A phenylalanine at the end of a helix marks this site on a MADF domain-containing protein from Cucujiformia. Together with a valine and a leucine from another helix, it forms a hydrophobic patch bordered by acidic side chains. The binder is a nanobody (VHH). All structures and binding outcomes here are computed, not measured.

Target sequence: MEWNDEQVLVLIDLFRERRHLWDSSDPNYKLKNKRHDSLMEIAVSFGIERLEIERKWKNLTSHFWREKKKENETKTTGSGADEPYTSKWFAYQPMMFLGDKNEPRNTQDSGQRKQEVSL

Starting nanobody: QVQLVESGGGLVQAGGSLRLSCAASGNIYEILMWGWYRQTPGSQRELVATIVIRRGYSAGNTNYVDSVKGRFTISGDNAKNTVYLQMSSLKPEDTAVYYCNLIAKNSETGRTLAYWGQGTQVTVSS

Predicted starting complex, target first:
Amino acid sequence: MEWNDEQVLVLIDLFRERRHLWDSSDPNYKLKNKRHDSLMEIAVSFGIERLEIERKWKNLTSHFWREKKKENETKTTGSGADEPYTSKWFAYQPMMFLGDKNEPRNTQDSGQRKQEVSL
Amino acid sequence: QVQLVESGGGLVQAGGSLRLSCAASGNIYEILMWGWYRQTPGSQRELVATIVIRRGYSAGNTNYVDSVKGRFTISGDNAKNTVYLQMSSLKPEDTAVYYCNLIAKNSETGRTLAYWGQGTQVTVSS
């Protein structure tokens, strides 16, 4: 499937609503059957395979964290007060729920060395 | 429960026009996106057109596959929970089963899900 921006935004909404797919503090985060069923629901929504949905989401999240890292570096390292990095990627703000947690969390819950300053 | 019913398909000569309609009924309260897809036997379902009713951060509200641009128009009537596909300058290669698709929030479960119609046949004779 070729994705346009509008379809990607809808995909992001479907994932946001299914907290156990992205929030490591959700009780259902590690439950393989619940994850599989939710990914199947999303795949059916677009008439494509579950693995294609998984691949698309992995690519989106990788891109989001790269943009988030760039933004954080300009805020914490003093890159110049008049030109902080602001992402131009259309999905950056829609995916911000990945970076805006209700709970203070370290990056070790994700199994990655990420330096999130929004703790 | 949510049901989608397509109508307006049929047989038409090349160069002719058809208007497809799809009406949704049941427990929905927030529509995100309508789509029209088409499928020929032995092929994968192809996206034809989409219309985003509630846009997030960017992009226009309609999109089309290149092969139908300038010939097909998707539109919606949110008050009637209905989407349309106006097809003009039809070609034999437009012959397919056309499916409507709806991504919306279900009012019983609160979940955002997709719904599909049963399809309507469009046949364009040369």
């Amino acid at each position: 499937m070729e994705w346009n921006d509008e379809q990607v935004l809808v995909l992001i909404d479907l994932f946001r609503e299914r907290r156990h797919l992205w929030d490591s503090s959700d009780p259902n985060y590690k439950l393989k059957n619940k994850r599989h069923d939710s990914l199947m629901e999303i795949a059916v929504s677009f008439g494509i395979e579950r693995l294609e949905i998984e691949r698309k989401w992995k690519n989106l999240t990788s891109h989001f964290w790269r943009e988030k890292k760039k933004e954080n570096e300009t805020k914490t390292t003093g890159s110049g007060a008049d030109e902080p990095y602001t992402s131009k990627w259309f999905a950056y703000q829609p995916m911000m729920f990945l970076g805006d947690k209700n709970e203070p969390r370290n990056t070790q819950d994700s199994g990655q060395r990420k330096q999130e300053v929004s703790l | 429960q949510v049901q989608l019913v397509e109508s307006g398909g049929g047989l038409v000569q090349a160069g002719g026009s058809l208007r497809l309609s799809c009406a949704a009924s049941g427990n929905i309260y927030e529509i995100l996106m309508w789509g029209w897809y088409r499928q020929t036997p032995g092929s994968q379902r192809e996206l034809v057109a989409t219309i985003v009713i509630r846009r997030g951060y960017s992009a226009g509200n309609t999109n089309y596959v290149d092969s139908v641009k300038g010939r097909f128009t998707i539109s919606g009537d949110n008050a009637k929970n209905t989407v349309y596909l106006q097809m003009s300058s039809l070609k034999p290669e437009d012959t397919a089963v056309y499916y409507c698709n709806l991504i919306a929030k279900n009012s019983e479960t609160g979940r955002t899900l997709a719904y599909w119609g049963q399809g309507t046949q469009v046949t364009v004779s040369s």

Numbering runs sequentially along each chain and follows no antibody scheme. In the starting model, the binder's Met33 (CDR1) and Ile103 (CDR3) rest against that phenylalanine, target Phe46. Binder Arg111 forms a salt bridge with target Glu41, while lying near the like charge of target Arg18. Binder Val52 meets target Glu6, and framework Trp116 hydrogen-bonds to the backbone of target Val44.

Trial 1 is Tyr57Trp + Ile103Trp + Thr112Lys. Tyr57 in CDR2 has no steady contact, and Ile103 lies against target Val10 and Phe46. Thr112 in CDR3 touches target Leu14, makes backbone hydrogen bonds with target Glu17 and Arg18, and has a further hydrogen bond to that glutamate. The predicted verdict is strongly detrimental. The variant cannot be placed on the target with confidence. Crowding at 103 or loss of the threonine's bonding could be responsible, but the effects cannot be separated.

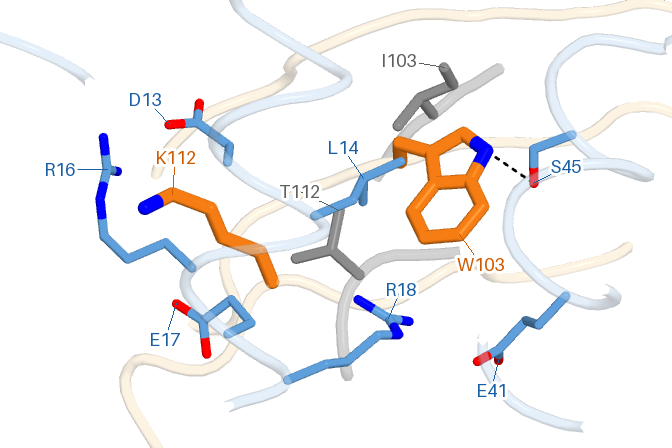
Thr112Lys and Ile103Trp near target Asp13, Leu14, Glu17 and Arg18, with old side chains gray, new ones orange and target residues blue. Each close-up shows one of several predicted models, with close polar atoms joined by dashes; the description keeps to bonds found in a majority of the models.

Trial 2, Met33Gly, removes the CDR1 side chain that leans on target Phe46. Predicted affinity moves sharply downward, and no reliable binding pose emerges. The methionine probably supplies needed hydrophobic cover for the ring, and glycine may also loosen the loop.

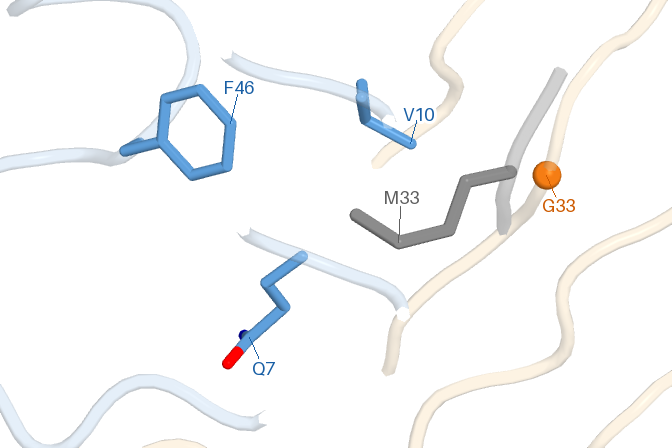
Met33Gly laid onto the earlier pose, with target Gln7, Val10 and Phe46.

Trial 3 is Ile53Leu + Arg54Leu + Ala114Gly. The two CDR2 residues have no steady partner, while Ala114 in CDR3 touches target Ser45. Interaction with the target is predicted to be favoured, and this variant becomes the running best. Neither leucine makes a lasting contact, but Gly114 forms a backbone hydrogen bond with target Ser45. Binder Leu113 now reaches target Glu41, and binder Asn63 leaves target Asn4. Removing the methyl may let CDR3 lie closer to the helix, although no single substitution can take the credit.

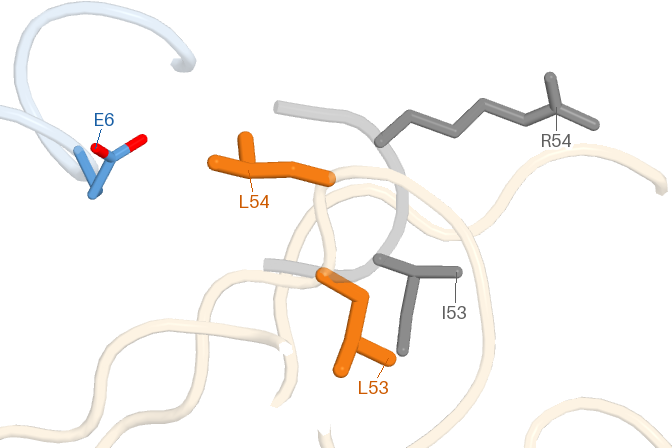
Arg54Leu and Ile53Leu, with target Glu6.

Trial 4, Ile103Tyr, replaces a CDR3 side chain now nestled among target Val10, Ser45 and Phe46. The computed verdict is detrimental. The pose shifts, and the tyrosine lies against target Val10, Asp13 and Leu14, hydrogen-bonding to the aspartate. It no longer touches target Ser45 or Phe46, and binder Trp116 loses target Gly47. The new polar bond apparently does not repay leaving the phenylalanine.

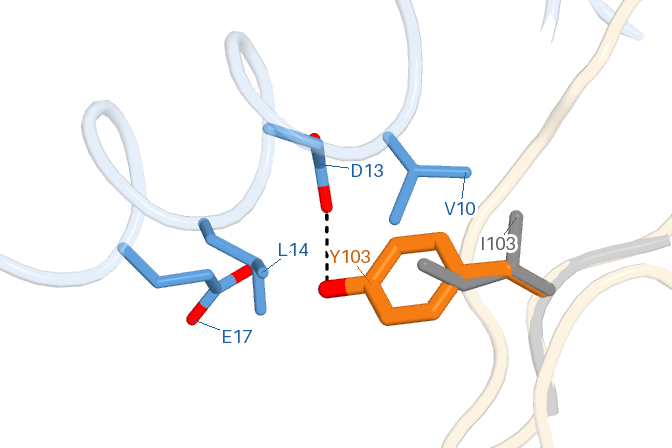
Ile103Tyr with target Val10, Asp13, Leu14 and Glu17, the old binder laid onto the new pose.

Trial 5, Ile103Leu, puts an isomer in place of the same isoleucine, between target Val10, Ser45 and Phe46. Modelled affinity moves downward. Leucine keeps the serine and phenylalanine contacts but loses the valine. Together with the tyrosine result, this suggests that isoleucine's shape matters because it bridges both helices.

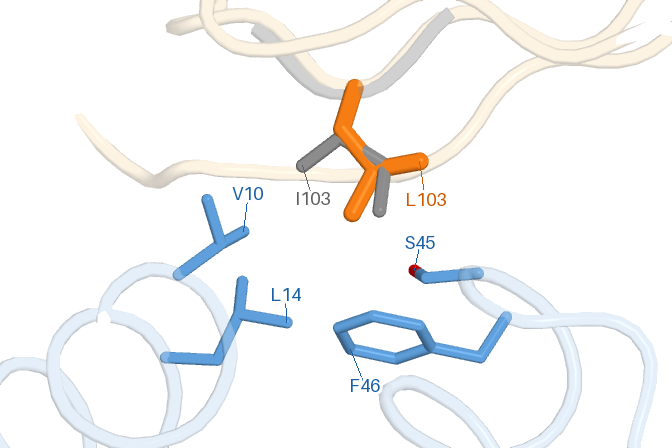
Ile103Leu among target Val10, Leu14, Ser45 and Phe46.

Trial 6 is Leu54Ile, at a CDR2 position with no steady contact in the running best. Interaction is predicted to be essentially unaffected, and Leu54 stays. Isoleucine finds no partner either, which may be why branching matters little in this pose.

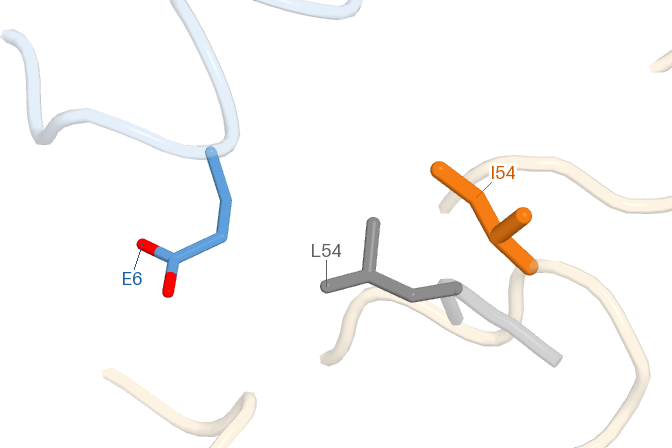
Leu54Ile, with target Glu6.

Trial 7, Lys105Arg, changes a CDR3 lysine that has no consistent hold on the target. The prediction judges it beneficial, and it joins the running best. Arg105 forms a salt bridge with target Asp13. Since the charge is unchanged, the gain probably comes from arginine's longer reach and its flat guanidinium group, which pairs well with a carboxylate.

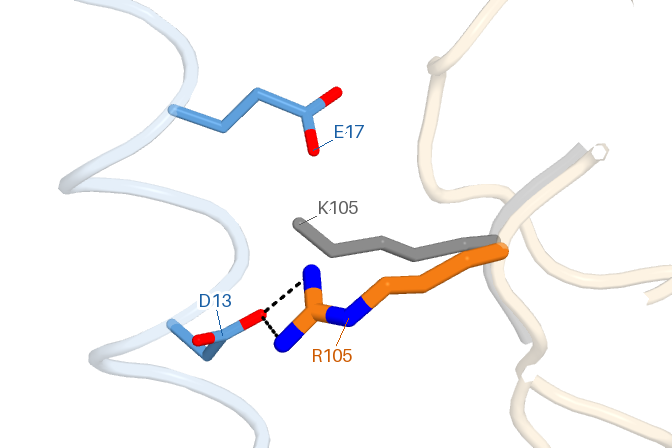
Lys105Arg beside target Asp13 and Glu17.

Trial 8, Arg105Met, exchanges the partner of target Asp13 for a long, neutral side chain. Expected affinity falls. Methionine makes no steady contact, and two other interactions of the running best disappear: binder Thr50 with target Gln7, and binder Tyr57 with target Leu9. Length alone seems insufficient, and the salt bridge may also help seat CDR2.

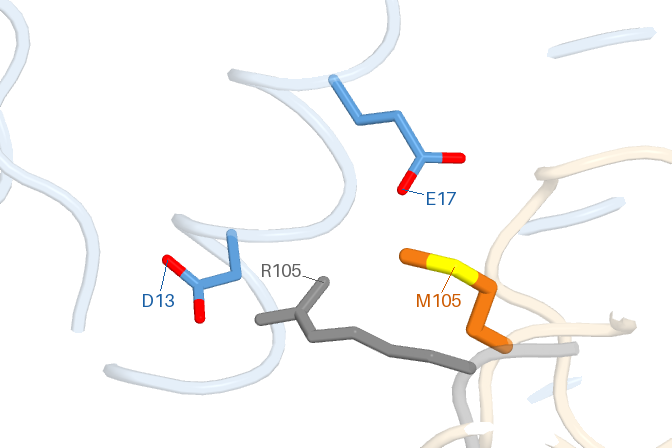
Arg105Met beside target Asp13 and Glu17.

Trial 9 is Leu54Pro. In the running best, now carrying Arg105, Leu54 rests on target Leu9 and Val10. Interaction is predicted to be disfavoured. Proline touches neither residue. Binder Met33 gains target Gln7, but binder Thr50, Tyr57 and Ile103 lose target Gln7, Leu9 and Leu14, respectively. Proline's short reach and constrained backbone probably disturb how CDR2 lies along the helix.

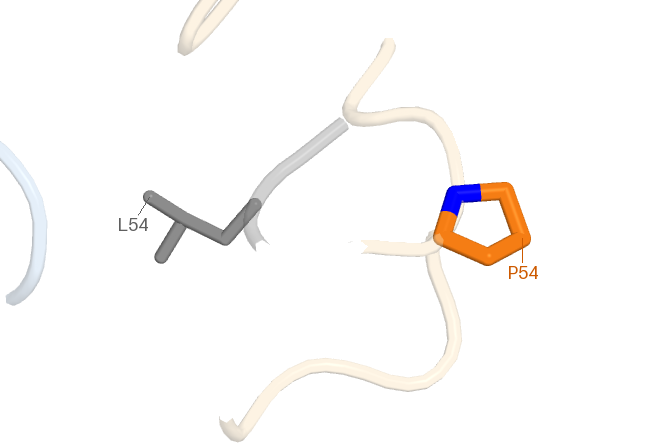
Leu54Pro, the old binder laid onto the new pose, with no target residue near enough to draw.

Trial 10 is Thr50Asn + Thr112Asp + Gly114Asn. Thr50 in CDR2 hydrogen-bonds to target Gln7, Thr112 holds target Leu14, Glu17 and Arg18, and Gly114 bonds through its backbone to target Ser45. The modelled verdict is severely detrimental, with no dependable pose. An aspartate beside target Glu17 could be repelled, and asparagine could crowd position 114, but neither is tested alone.

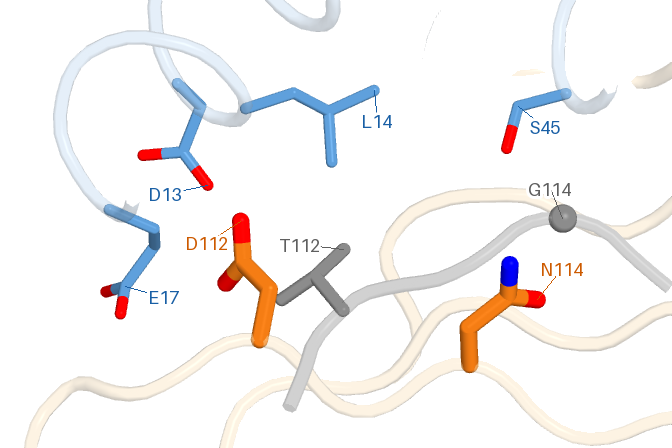
Thr112Asp and Gly114Asn, with target Asp13, Leu14, Glu17 and Ser45.

Trial 11 is Leu32Lys + Thr50Ser + Gly114Lys. Leu32 in CDR1 touches target Val10 and Asp13, while the other two bond to target Gln7 and Ser45. Predicted affinity drops steeply, and the binder's placement becomes uncertain. Although the site is acidic, these lysines replace a hydrophobic contact and a close backbone approach, where a long charged chain plausibly fits poorly. The share of each substitution is unknown.

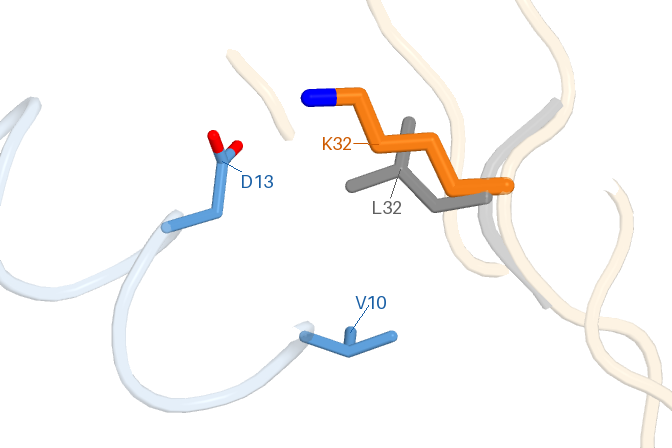
Leu32Lys laid onto the earlier pose, with target Val10 and Asp13.

Trial 12, Thr50Leu + Arg105Asn + Gly114Asp, changes the partners of target Gln7, Asp13 and Ser45. Interaction is expected to be heavily disfavoured. No convincing complex is modelled. Losing the arginine and adding an aspartate makes the binder more negative against an acidic surface, which is one possible cause alongside added bulk at 50 and 114.

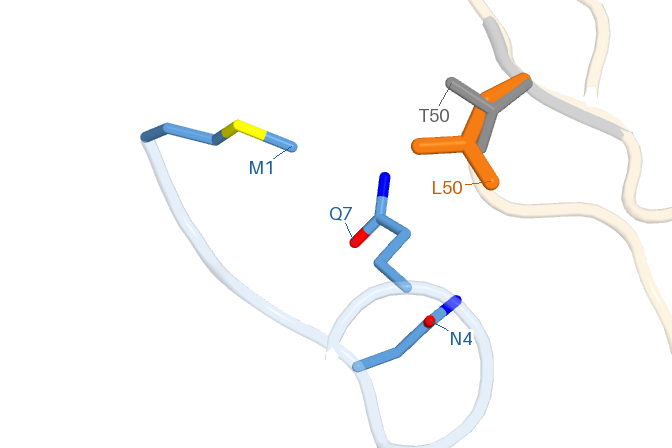
Thr50Leu laid onto the earlier pose, with target Met1, Asn4 and Gln7.

Trial 13 takes Thr50Ser alone, keeping the hydroxyl of the residue bonded to target Gln7 and removing its methyl. The predicted verdict is detrimental. Serine holds no steady contact, binder Leu32 loses target Val10, and binder Met33 and Tyr37 both lose target Phe46. A hydroxyl is apparently not enough, and threonine's branched shape may support the surrounding interface.

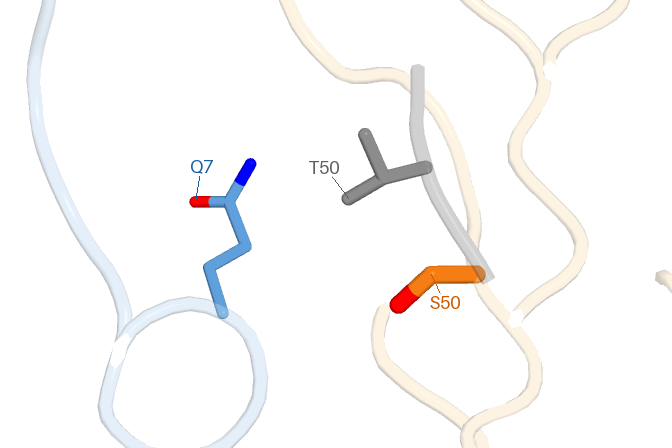
Thr50Ser beside target Gln7.

Trial 14 is Thr112Gln + Leu113Phe + Gly114Ile. In this CDR3 stretch, Thr112 engages target Leu14, Glu17 and Arg18, Leu113 touches target Glu41, and Gly114 bonds to target Ser45. Computed affinity moves far downward, leaving no trustworthy pose to inspect. All three side chains grow, which may keep the loop too far away for its backbone hydrogen bonds.

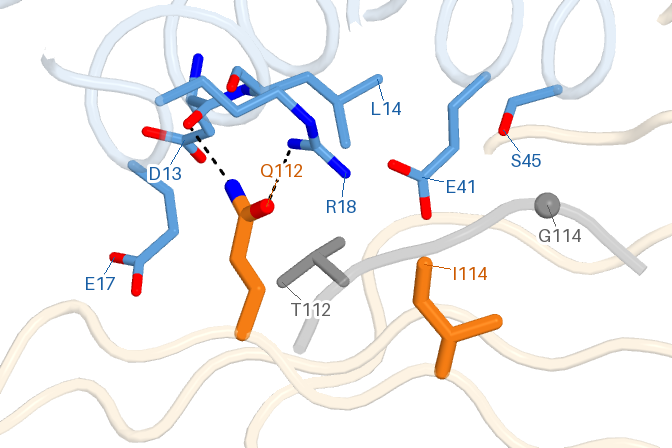
Thr112Gln and Gly114Ile, with target Leu14, Glu17, Arg18, Glu41 and Ser45.

Trial 15, Asn101Phe, replaces a CDR3 residue that hydrogen-bonds to the backbone of target Ser45. Interaction is predicted to be strongly disfavoured. The ring only grazes that serine, while binder Tyr37 gains target Gly47 and binder Tyr57 loses target Leu9. A phenyl group cannot replace the amide's hydrogen bond, and it seems to find little packing in return.

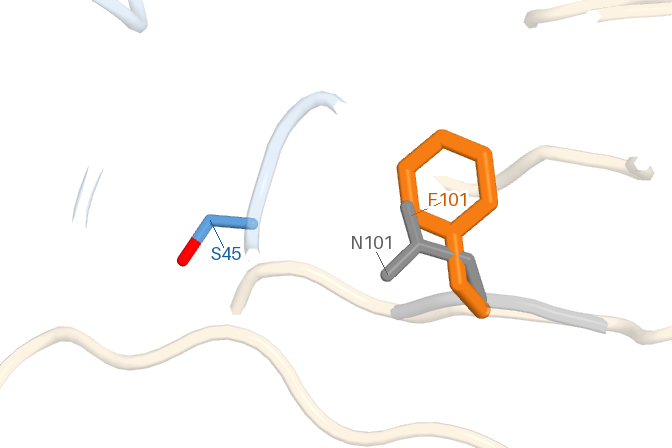
Asn101Phe with target Ser45, the old binder laid onto the new pose.

Trial 16, Thr50Val, swaps the hydroxyl bonded to target Gln7 for a methyl. The computed verdict is beneficial, and the variant becomes the running best. Valine sits against the same glutamine. Binder Arg55 gains a salt bridge with target Glu6, binder Thr62 a backbone hydrogen bond with target Asn4, and binder Asn63 a contact with target Met1. Binder Tyr57 and Ile103 release target Leu9 and Leu14. Read alongside serine, this suggests that a compact, beta-branched shape matters more here than hydrogen bonding.

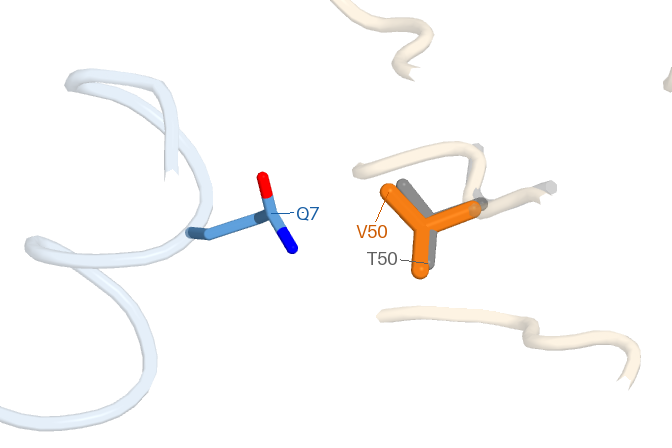
Thr50Val beside target Gln7.

Trial 17 is Ile31Pro + Val50Thr + Leu54Tyr. Ile31 in CDR1 has no steady partner, Val50 touches target Gln7, and Leu54 covers target Leu9 and Val10. Predicted affinity declines. Pro31 makes no lasting contact, Thr50 recovers its hydrogen bond, and Tyr54 trades the hydrophobic pair for packing and hydrogen bonding with target Asp13. Binder Tyr57 and Ile103 regain target Leu9 and Leu14, but binder Met33, Val52 and Arg55 lose target Val10, Gln7 and Glu6, respectively. Undoing the previous substitution probably contributes, while the roles of proline and tyrosine remain unresolved.

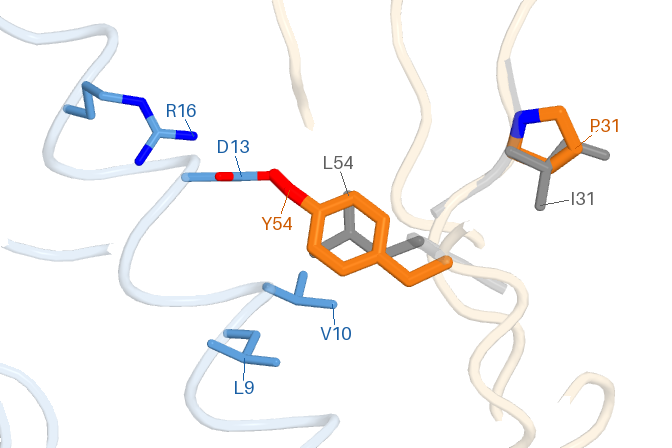
Leu54Tyr and Ile31Pro, with target Leu9, Val10, Asp13 and Arg16.

The best design overall comes from trial 16 and carries Thr50Val + Ile53Leu + Arg54Leu + Lys105Arg + Ala114Gly. It is predicted to bind far better than the start, with a confidently modelled interface.

Final nanobody: QVQLVESGGGLVQAGGSLRLSCAASGNIYEILMWGWYRQTPGSQRELVAVIVLLRGYSAGNTNYVDSVKGRFTISGDNAKNTVYLQMSSLKPEDTAVYYCNLIARNSETGRTLGYWGQGTQVTVSS

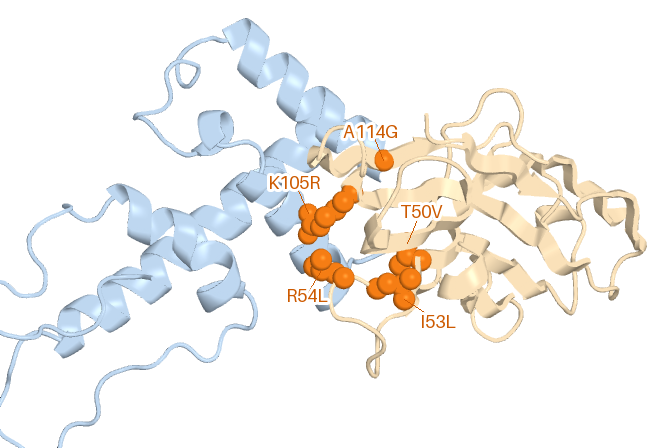
The whole final complex, with the target pale blue, the binder pale orange and side chains that differ from the start as orange spheres.

The predictions favour a binder that covers target Val10 and Phe46 with well-fitted, nonaromatic hydrophobic side chains, chiefly methionine at 33 and isoleucine at 103. Leucines at 32 and 54 extend that cover, and valine at 50 suits target Gln7. Around the patch, they favour arginine at 105 for target Asp13 and asparagine at 101 for the backbone of target Ser45. Binder Arg55 and Arg111 also pair with the acidic rim, though neither is varied. Threonine at 112 and glycine at 114 appear to suit the close backbone approach of CDR3, on evidence from combined substitutions only.

The predictions argue against stripping the side chain from 33, reshaping 103, or placing serine at 50, proline at 54, phenylalanine at 101 or a neutral residue at 105. Every combination that puts a larger or charged residue at 112 or 114 is predicted to bind much worse. Both variants in which a tyrosine bonds to target Asp13 while giving up existing hydrophobic contacts also fall behind, so the predictions favour adding polar contacts at the rim while keeping the central packing intact.